Antibody Design Against an Actinomycete DUF6457 Protein

The antibody Fv studied here covers a mostly helical surface of a DUF6457 domain-containing protein from Actinomycetes, where charged and polar side chains mix with a few nonpolar ones. All structures and binding effects described below are inferred by computation, not observed in experiments.

Target sequence: MADHDGRNCSGDKAGKPPASEAEKMRIMHLWLEAVCHELNVDPDLLNDIAQPALGLISDVAHGPSRPGAPMTALALGLATQPGEGREEIASRITRLVQLARTWEAPTP

Starting design: VH: QVQLVQSGAEVKKPGESVKVSCKASGYTFTDYFIHWVRQAPGQGLEWMGWILAKNGKTQYNEKFKGRVTITADKSTSTAYMELSSLRSEDTAVYYCAREDLGLGYWGQGTTVTVSS VL: DIQMTQSPSSLSASVGDRVTITCKASQNIDGRLAWYQQKPGKAPKLLISSNGLLKSGVPSRFSGSGSGTDFTLTISSLQPEDFATYFCQQYDDLPYTFGQGTKVEIK

Co-folded model of the target and the binder:
């Protein structure tokens, strides 16, 4: 039995089908509201840049480094200065996306 | 402010080449993709490729298969698109555009007419 | 190549109408979708990126929504300056591709 036990079709392995993309996004925004509440962070800015940040994470995961993807998001947060708005953050996201899409690991 | 200024209109014959320039100002030229997009008369938009001047990396639409070359000159903050072996269906307005989560800044367009 | 199919190809509307334009991708594009407005003789203007991120200076009557393969541009109350052609674009996978356009005309 080298793979997932004989069934893998959506909804056919006697389980619930995967959540829709819309449902996944709705749940993510609810989760982020809870996170921001716990951390005393204004959720409006995070919600504004969530989609482009997710795009950055996907680019990093599918290009330079899958484990680097969530760490890139953390680095983006660490680089953000008080008082910056979505334009400044979006500019950093743009630059990181372009880095991710052009980066090649150095070779020895 | 970000500004992209393109070279003037060109009239070409089939089989010739055209090289369109795009001079950038108002930002750090090497930090952002420059894309090339064309639009045939009365038609939609067609992505041709991009360059990142920082490292010279490019990507091309395979539709053009070796006919398009995108370059950049860091010293003049200018990107170039050269299209070779021109055909009548290459008649279009050619745009350069800078990436900014989407193509947020566009040149004025360069009309290239290919006629026999 | 990811095909981007817009509906409708054209529409007629009056000032004040709510206008909806749809864009369907041939595969999941992870919300990597932009909307552009183009007027005759002008370069396209970016309205929305990342499916729903409104660009600075774009009126709030423009909004983007959707997920997976199905996306919508909405103009909540059409203004005289909104009569133009609208394009969607995916930037998920190469080559980047545009929808064929939707022309919004005055009724």
């Amino acid at each position: 039995m080298a793979d997932h036990d004989g069934r893998n079709c959506s909804g056919d392995k006697a389980g619930k089908p995967p959540a829709s993309e819309a449902e996944k996004m709705r749940i993510m925004h609810l989760w982020l509201e809870a996170v921001c509440h716990e951390l005393n962070v204004d959720p409006d800015l995070l919600n504004d840049i969530a989609q482009p940040a997710l795009g950055l994470i996907s680019d990093v995961a599918h290009g330079p480094s899958r484990p680097g993807a969530p760490m890139t998001a953390l680095a983006l947060g660490l680089a953000t200065q008080p008082g910056e708005g979505r334009e400044e953050i979006a500019s950093r996201i743009t630059r990181l996306v372009q880095l991710a899409r052009t980066w090649e690991a150095p070779t020895p | 402010q970000v500004q992209l200024v393109q070279s003037g209109a060109e009239v070409k014959k089939p089989g010739e080449s055209v090289k369109v320039s795009c001079k950038a100002s108002g930002y750090t030229f090497t930090d952002y993709f420059i894309h090339w997009v064309r639009q045939a008369p009365g038609q939609g938009l067609e992505w041709m490729g991009w360059i990142l001047a920082k490292n010279g990396k490019t990507q091309y639409n395979e539709k053009f298969k070796g006919r398009v070359t995108i370059t950049a000159d860091k010293s003049t903050s200018t990107a170039y698109m050269e299209l070779s072996s021109l055909r009548s269906e290459d008649t279009a307005v050619y745009y350069c555009a800078r990436e900014d989560l989407g193509l947020g800044y566009w040149g004025q367009g360069t009309t290239v007419t290919v006629s026999s | 190549d990811i095909q981007m199919t817009q509906s409708p190809s054209s529409l007629s509307a009056s000032v004040g109408d709510r206008v909806t334009i749809t864009c369907k991708a041939s595969q999941n594009i992870d919300g990597r979708l932009a909307w552009y407005q183009q007027k005759p003789g002008k370069a396209p203007k970016l309205l929305i990126s990342s499916n729903g991120l409104l660009k600075s200076g774009v009126p709030s009557r423009f909004s983007g929504s959707g997920s997976g393969t199905d996306f919508t541009l909405t103009i909540s109350s059409l203004q005289p300056e909104d009569f133009a052609t609208y394009f969607c674009q995916q930037y998920d996978d190469l080559p980047y591709t545009f929808g064929q356009g939707t022309k919004v005309e005055i009724k």

Numbering is sequential along each chain. Initially, the heavy chain lies mainly along target residues A90 to E104, while the light chain covers target Q51 to D59 and reaches E21, E87 and R101. Each candidate is compared with the working design, the best so far.

1. What follows from F to N at heavy-chain position 33 and L to Y at light-chain position 54? Prediction: The pair is predicted to diminish binding. Heavy-chain F33 rests against target Q98, R101 and T102, whereas light-chain L54 only grazes target R86. Losing the aromatic ring may matter, but the candidate cannot be placed reliably, so its contacts are unknown.

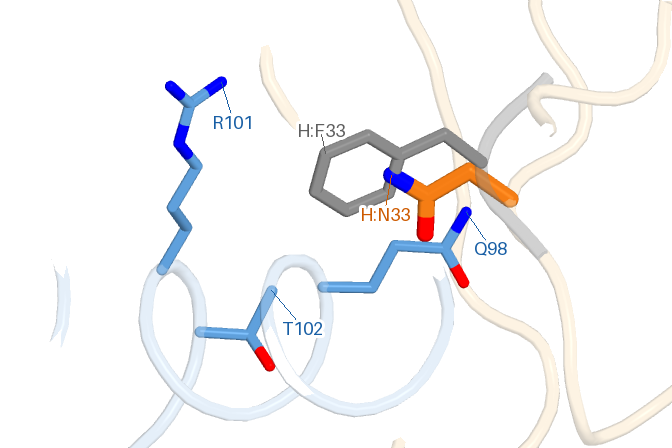
F to N at heavy-chain position 33, with the old side chain gray, the new one orange, and target Q98, R101 and T102 blue. Throughout, dashed lines are the polar contacts of just the one model drawn; the text goes by what most predictions agree on, which may be fewer bonds.

2. How do the light-chain mutations G to T at position 31 and R to K at position 32 fare? Prediction: The predicted effect is strongly positive, and this becomes the working design. Where glycine had no steady contact, T31 lies against target Q51 and hydrogen-bonds to its backbone. K32 loses arginine's bond to the target G55 backbone but keeps the hydrogen bond to S58 and salt bridge with D59. The threonine plausibly adds an anchor, though neither mutation is tested alone.

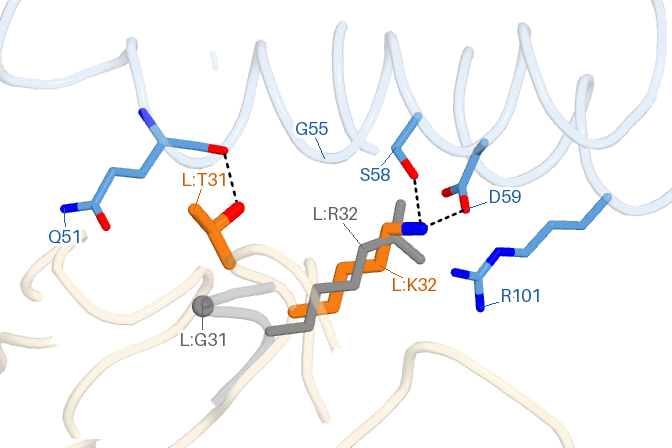
Light-chain G to T at position 31 and R to K at position 32, with target Q51, G55, S58 and D59.

3. What about L to Q at heavy-chain position 101 with D to E at light-chain position 30? Prediction: These mutations are predicted to diminish binding. Leucine contacts target I93, T94 and V97; glutamine instead hydrogen-bonds to T94 and the A90 backbone. Light-chain E30 keeps the bond to target S58, suggesting that the cost lies in trading nonpolar packing for polar contacts.

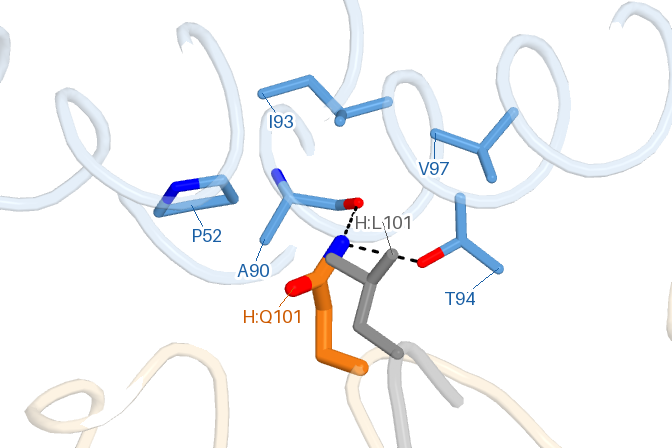
L to Q at heavy-chain position 101, with target A90, I93, T94 and V97.

4. What happens with light-chain L to P at position 54 and S to E at position 56? Prediction: The predicted effect is strongly negative. Proline, which has no backbone NH, loses the backbone hydrogen bond to target R86. Glutamate replaces serine's hydrogen bond to target E87 with a nearby like charge, probably causing repulsion.

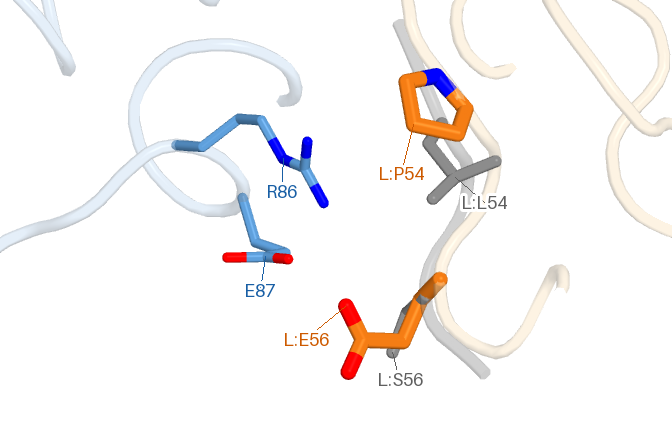
Light-chain L to P at position 54 and S to E at position 56, with target R86 and E87.

5. How does D to G at heavy-chain position 31 combine with K to Y at light-chain position 32? Prediction: Together they are predicted to diminish binding sharply. They remove the side chains that form salt bridges with target R95 and D59, respectively. That loss is a possible cause, but no dependable model of the new complex emerges.

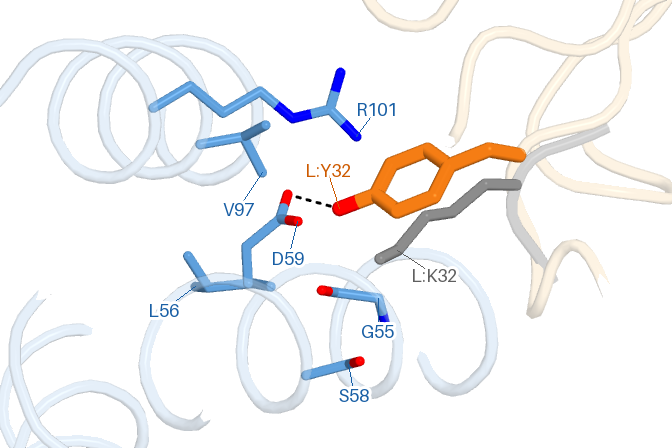
K to Y at light-chain position 32, with target G55, S58, D59 and R101.

6. What comes of light-chain T to H at position 31 and S to M at position 50? Prediction: A large negative effect is predicted. Histidine touches target E21 and hydrogen-bonds to Q51, but threonine's bond to the Q51 backbone is gone. Serine sits against target Q51 and P52, whereas methionine hardly meets Q51. Larger side chains may fit poorly against this helix.

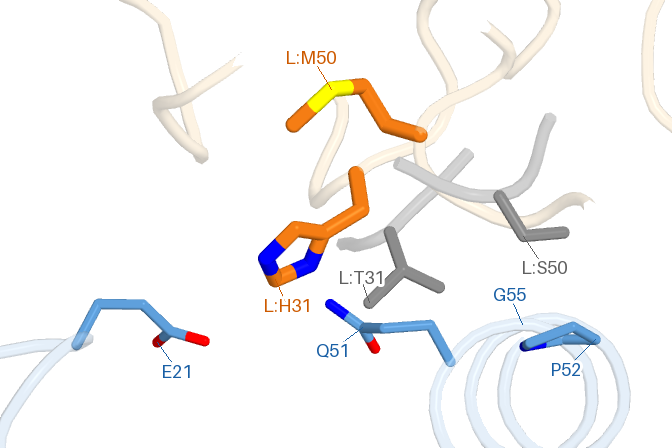
Light-chain T to H at position 31 and S to M at position 50, with target E21, Q51 and P52.

7. What is the effect of light-chain D to G at position 30 and G to S at position 52? Prediction: This candidate is predicted to boost binding and becomes the working design. S52 settles against target Q51, which glycine only brushed, while G30 gives up a hydrogen bond to target S58. The added packing may outweigh that loss, or removing an acid near target D59 may help.

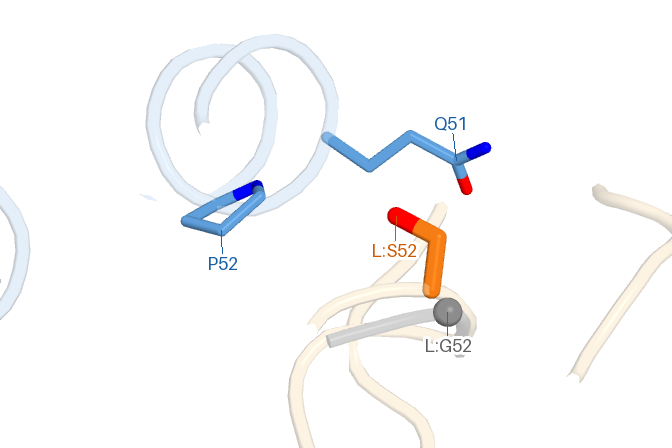
G to S at light-chain position 52, with target Q51 and P52.

8. What results from L to Y at heavy-chain position 52, plus light-chain L to V at position 54 and Y to V at position 91? Prediction: The predicted effect is positive, and all three enter the working design. Heavy-chain Y52 still contacts target T102, and the valines preserve backbone hydrogen bonds to target R86 and R101. Light-chain S56 loses its bond to target E87. These contacts do not explain the gain.

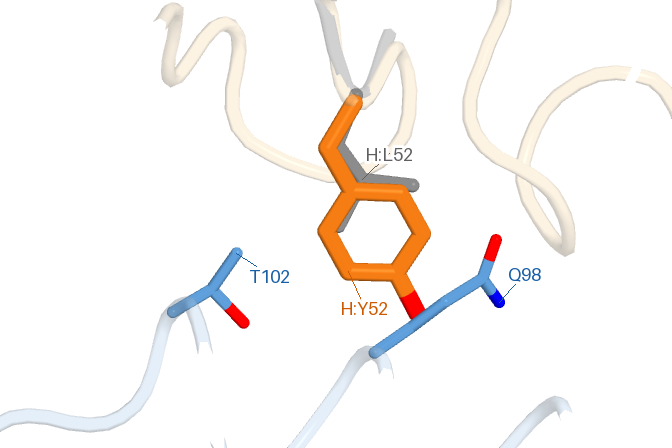
L to Y at heavy-chain position 52, with target Q98 and T102.

9. How do heavy-chain W to F at position 50 and L to W at position 101 fare alongside Y to K at light-chain position 96? Prediction: They are predicted to diminish binding greatly. Heavy-chain F50 scarcely reaches target T102, and W101 leaves target I93, T94 and V97 for P52. Light-chain K96 exchanges a hydrogen bond to target R101 for a positive charge beside it. Lost packing and repulsion could both contribute.

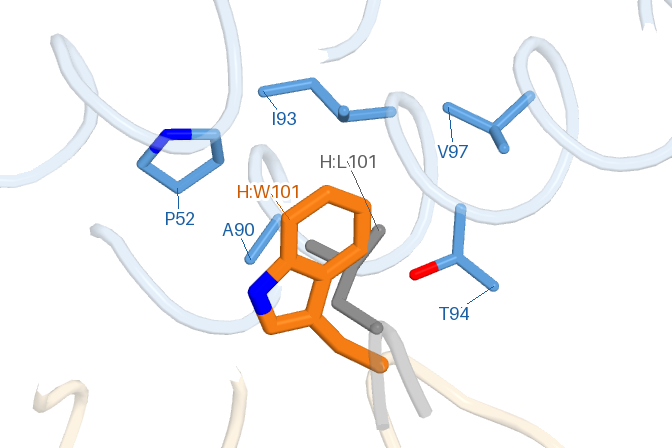
L to W at heavy-chain position 101, with target P52, I93, T94 and V97.

10. What if F to M at heavy-chain position 33 accompanies K to Y at light-chain position 32? Prediction: The predicted effect is negative. Methionine keeps the contacts with target Q98 but loses T102. Tyrosine hydrogen-bonds to target D59 and the G55 backbone, yet lacks lysine's salt bridge and its bond to S58. Neutral contacts may be a poor substitute for the charge pair.

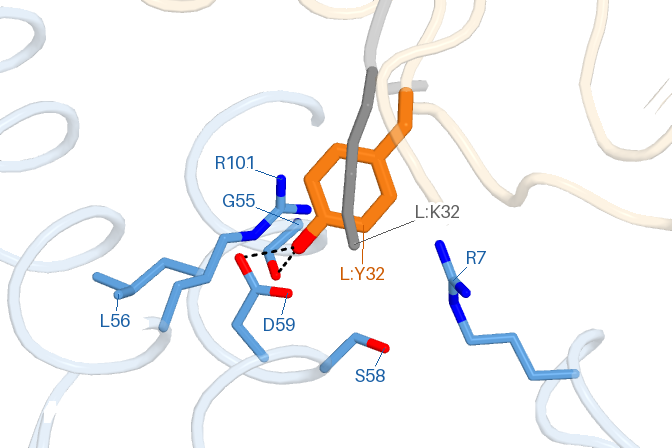
K to Y at light-chain position 32, with target G55, S58, D59 and R101.

11. What does F to N at heavy-chain position 33 do with V to W at light-chain position 54? Prediction: The combination is predicted to diminish binding markedly. Asparagine, like methionine, holds target Q98 but loses T102. Tryptophan forfeits the backbone bond to target R86, perhaps because its bulk shifts the loop.

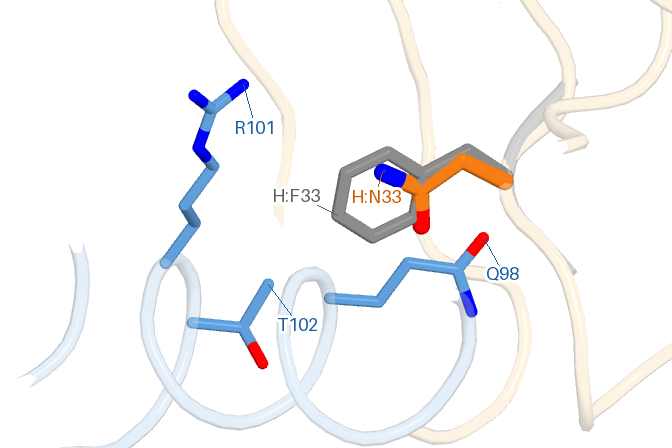
F to N at heavy-chain position 33, with target Q98, R101 and T102.

12. What follows from heavy-chain D to G at position 31 and L to G at position 101, with V to L at light-chain position 54? Prediction: A negative effect is predicted. Heavy-chain G31 and light-chain L54 retain their backbone bonds to target Q98 and R86. Heavy-chain G101, lacking a side chain, loses the packing against target I93, T94 and V97, which seems the likeliest cost.

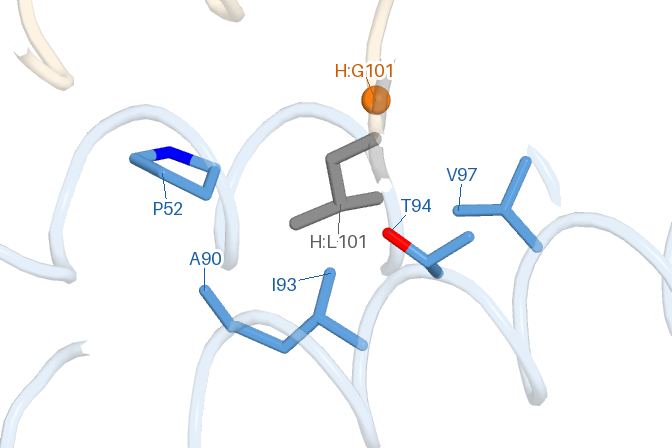
L to G at heavy-chain position 101, with target I93, T94 and V97.

13. How about L to F at heavy-chain position 101 and K to H at light-chain position 32? Prediction: The predicted effect is strongly negative. Phenylalanine may not fit where leucine meets target I93, T94 and V97, and mostly neutral histidine would pair less well with target D59. Both ideas are tentative, because the candidate's placement is uncertain.

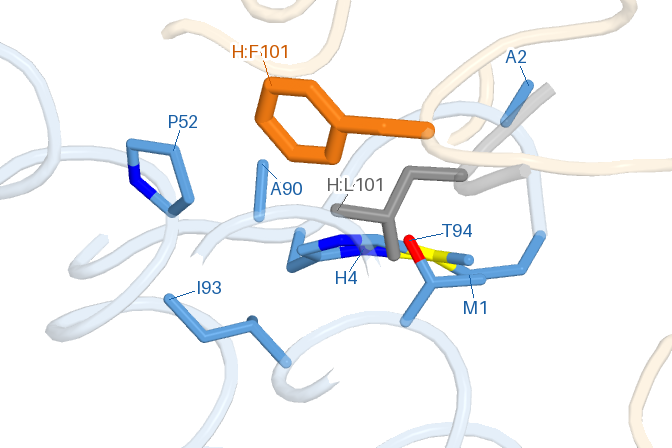
L to F at heavy-chain position 101, with target P52, A90, I93 and T94.

14. What happens with light-chain T to K at position 31, S to G at position 52 and V to L at position 54? Prediction: This set is predicted to diminish binding. Lysine touches target M25 and Q51 but lacks threonine's bond to the Q51 backbone, and glycine loses serine's contact with Q51. Leucine keeps the bond to target R86, so a looser hold on Q51 may be responsible.

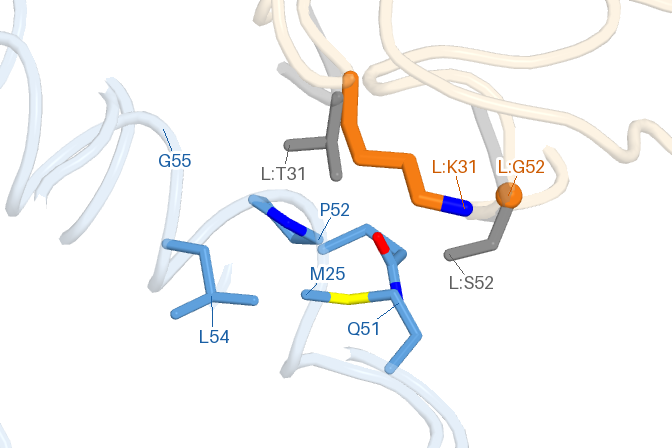
Light-chain T to K at position 31 and S to G at position 52, with target M25, Q51 and P52.

15. What comes of heavy-chain F to Y at position 33 and L to N at position 101? Prediction: The pair is predicted to diminish binding substantially. Tyrosine preserves the ring's contacts and adds a hydrogen bond to the target Q98 backbone. Asparagine bonds through its backbone to target T94 but loses the packing on I93, T94 and V97. This again points to leucine's fit, although tyrosine's effect cannot be separated.

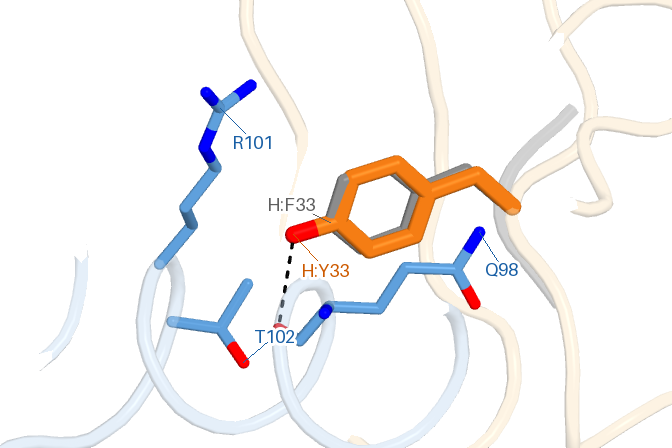
F to Y at heavy-chain position 33, with target Q98, R101 and T102.

The best design overall is candidate 8, which carries heavy-chain Y52 and light-chain G30, T31, K32, S52, V54 and V91. Together these mutations are predicted to boost binding greatly over the start, and the interface is modelled with confidence.

Final design: VH: QVQLVQSGAEVKKPGESVKVSCKASGYTFTDYFIHWVRQAPGQGLEWMGWIYAKNGKTQYNEKFKGRVTITADKSTSTAYMELSSLRSEDTAVYYCAREDLGLGYWGQGTTVTVSS VL: DIQMTQSPSSLSASVGDRVTITCKASQNIGTKLAWYQQKPGKAPKLLISSNSLVKSGVPSRFSGSGSGTDFTLTISSLQPEDFATYFCQQVDDLPYTFGQGTKVEIK

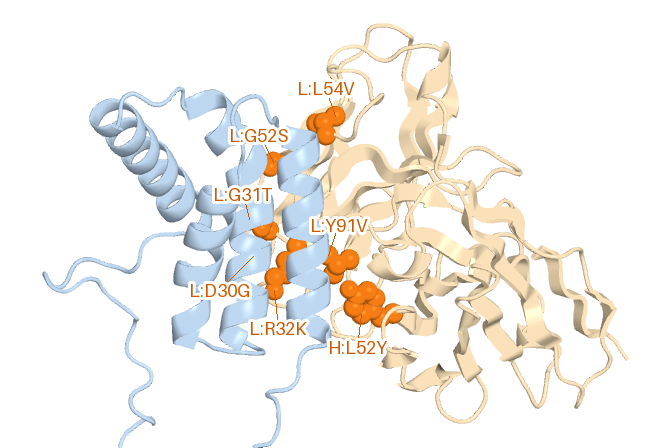
The whole final complex, with the target pale blue, the binder pale orange and side chains that differ from the start as orange spheres.

Because mutations always come in groups here, preferences at single positions are inferences. On the heavy chain, the predictions favor a medium-sized aliphatic side chain, L101, against target I93, T94 and V97, and aromatic rings at positions 33, 50 and 52 around target Q98 and T102. On the light chain, they favor small polar residues at positions 31, 50 and 52 around target Q51 and P52, lysine at 32 opposite target D59, and valine or leucine at 54, both of which keep the backbone bond to target R86.

The predictions disfavor polar, aromatic or absent side chains at heavy-chain 101, loss of the ring at heavy-chain 33, tyrosine or histidine at light-chain 32, and proline or large aromatics at light-chain 54. They also weigh against new like charges beside target E87 or R101, and against gaining hydrogen bonds at the expense of nonpolar packing.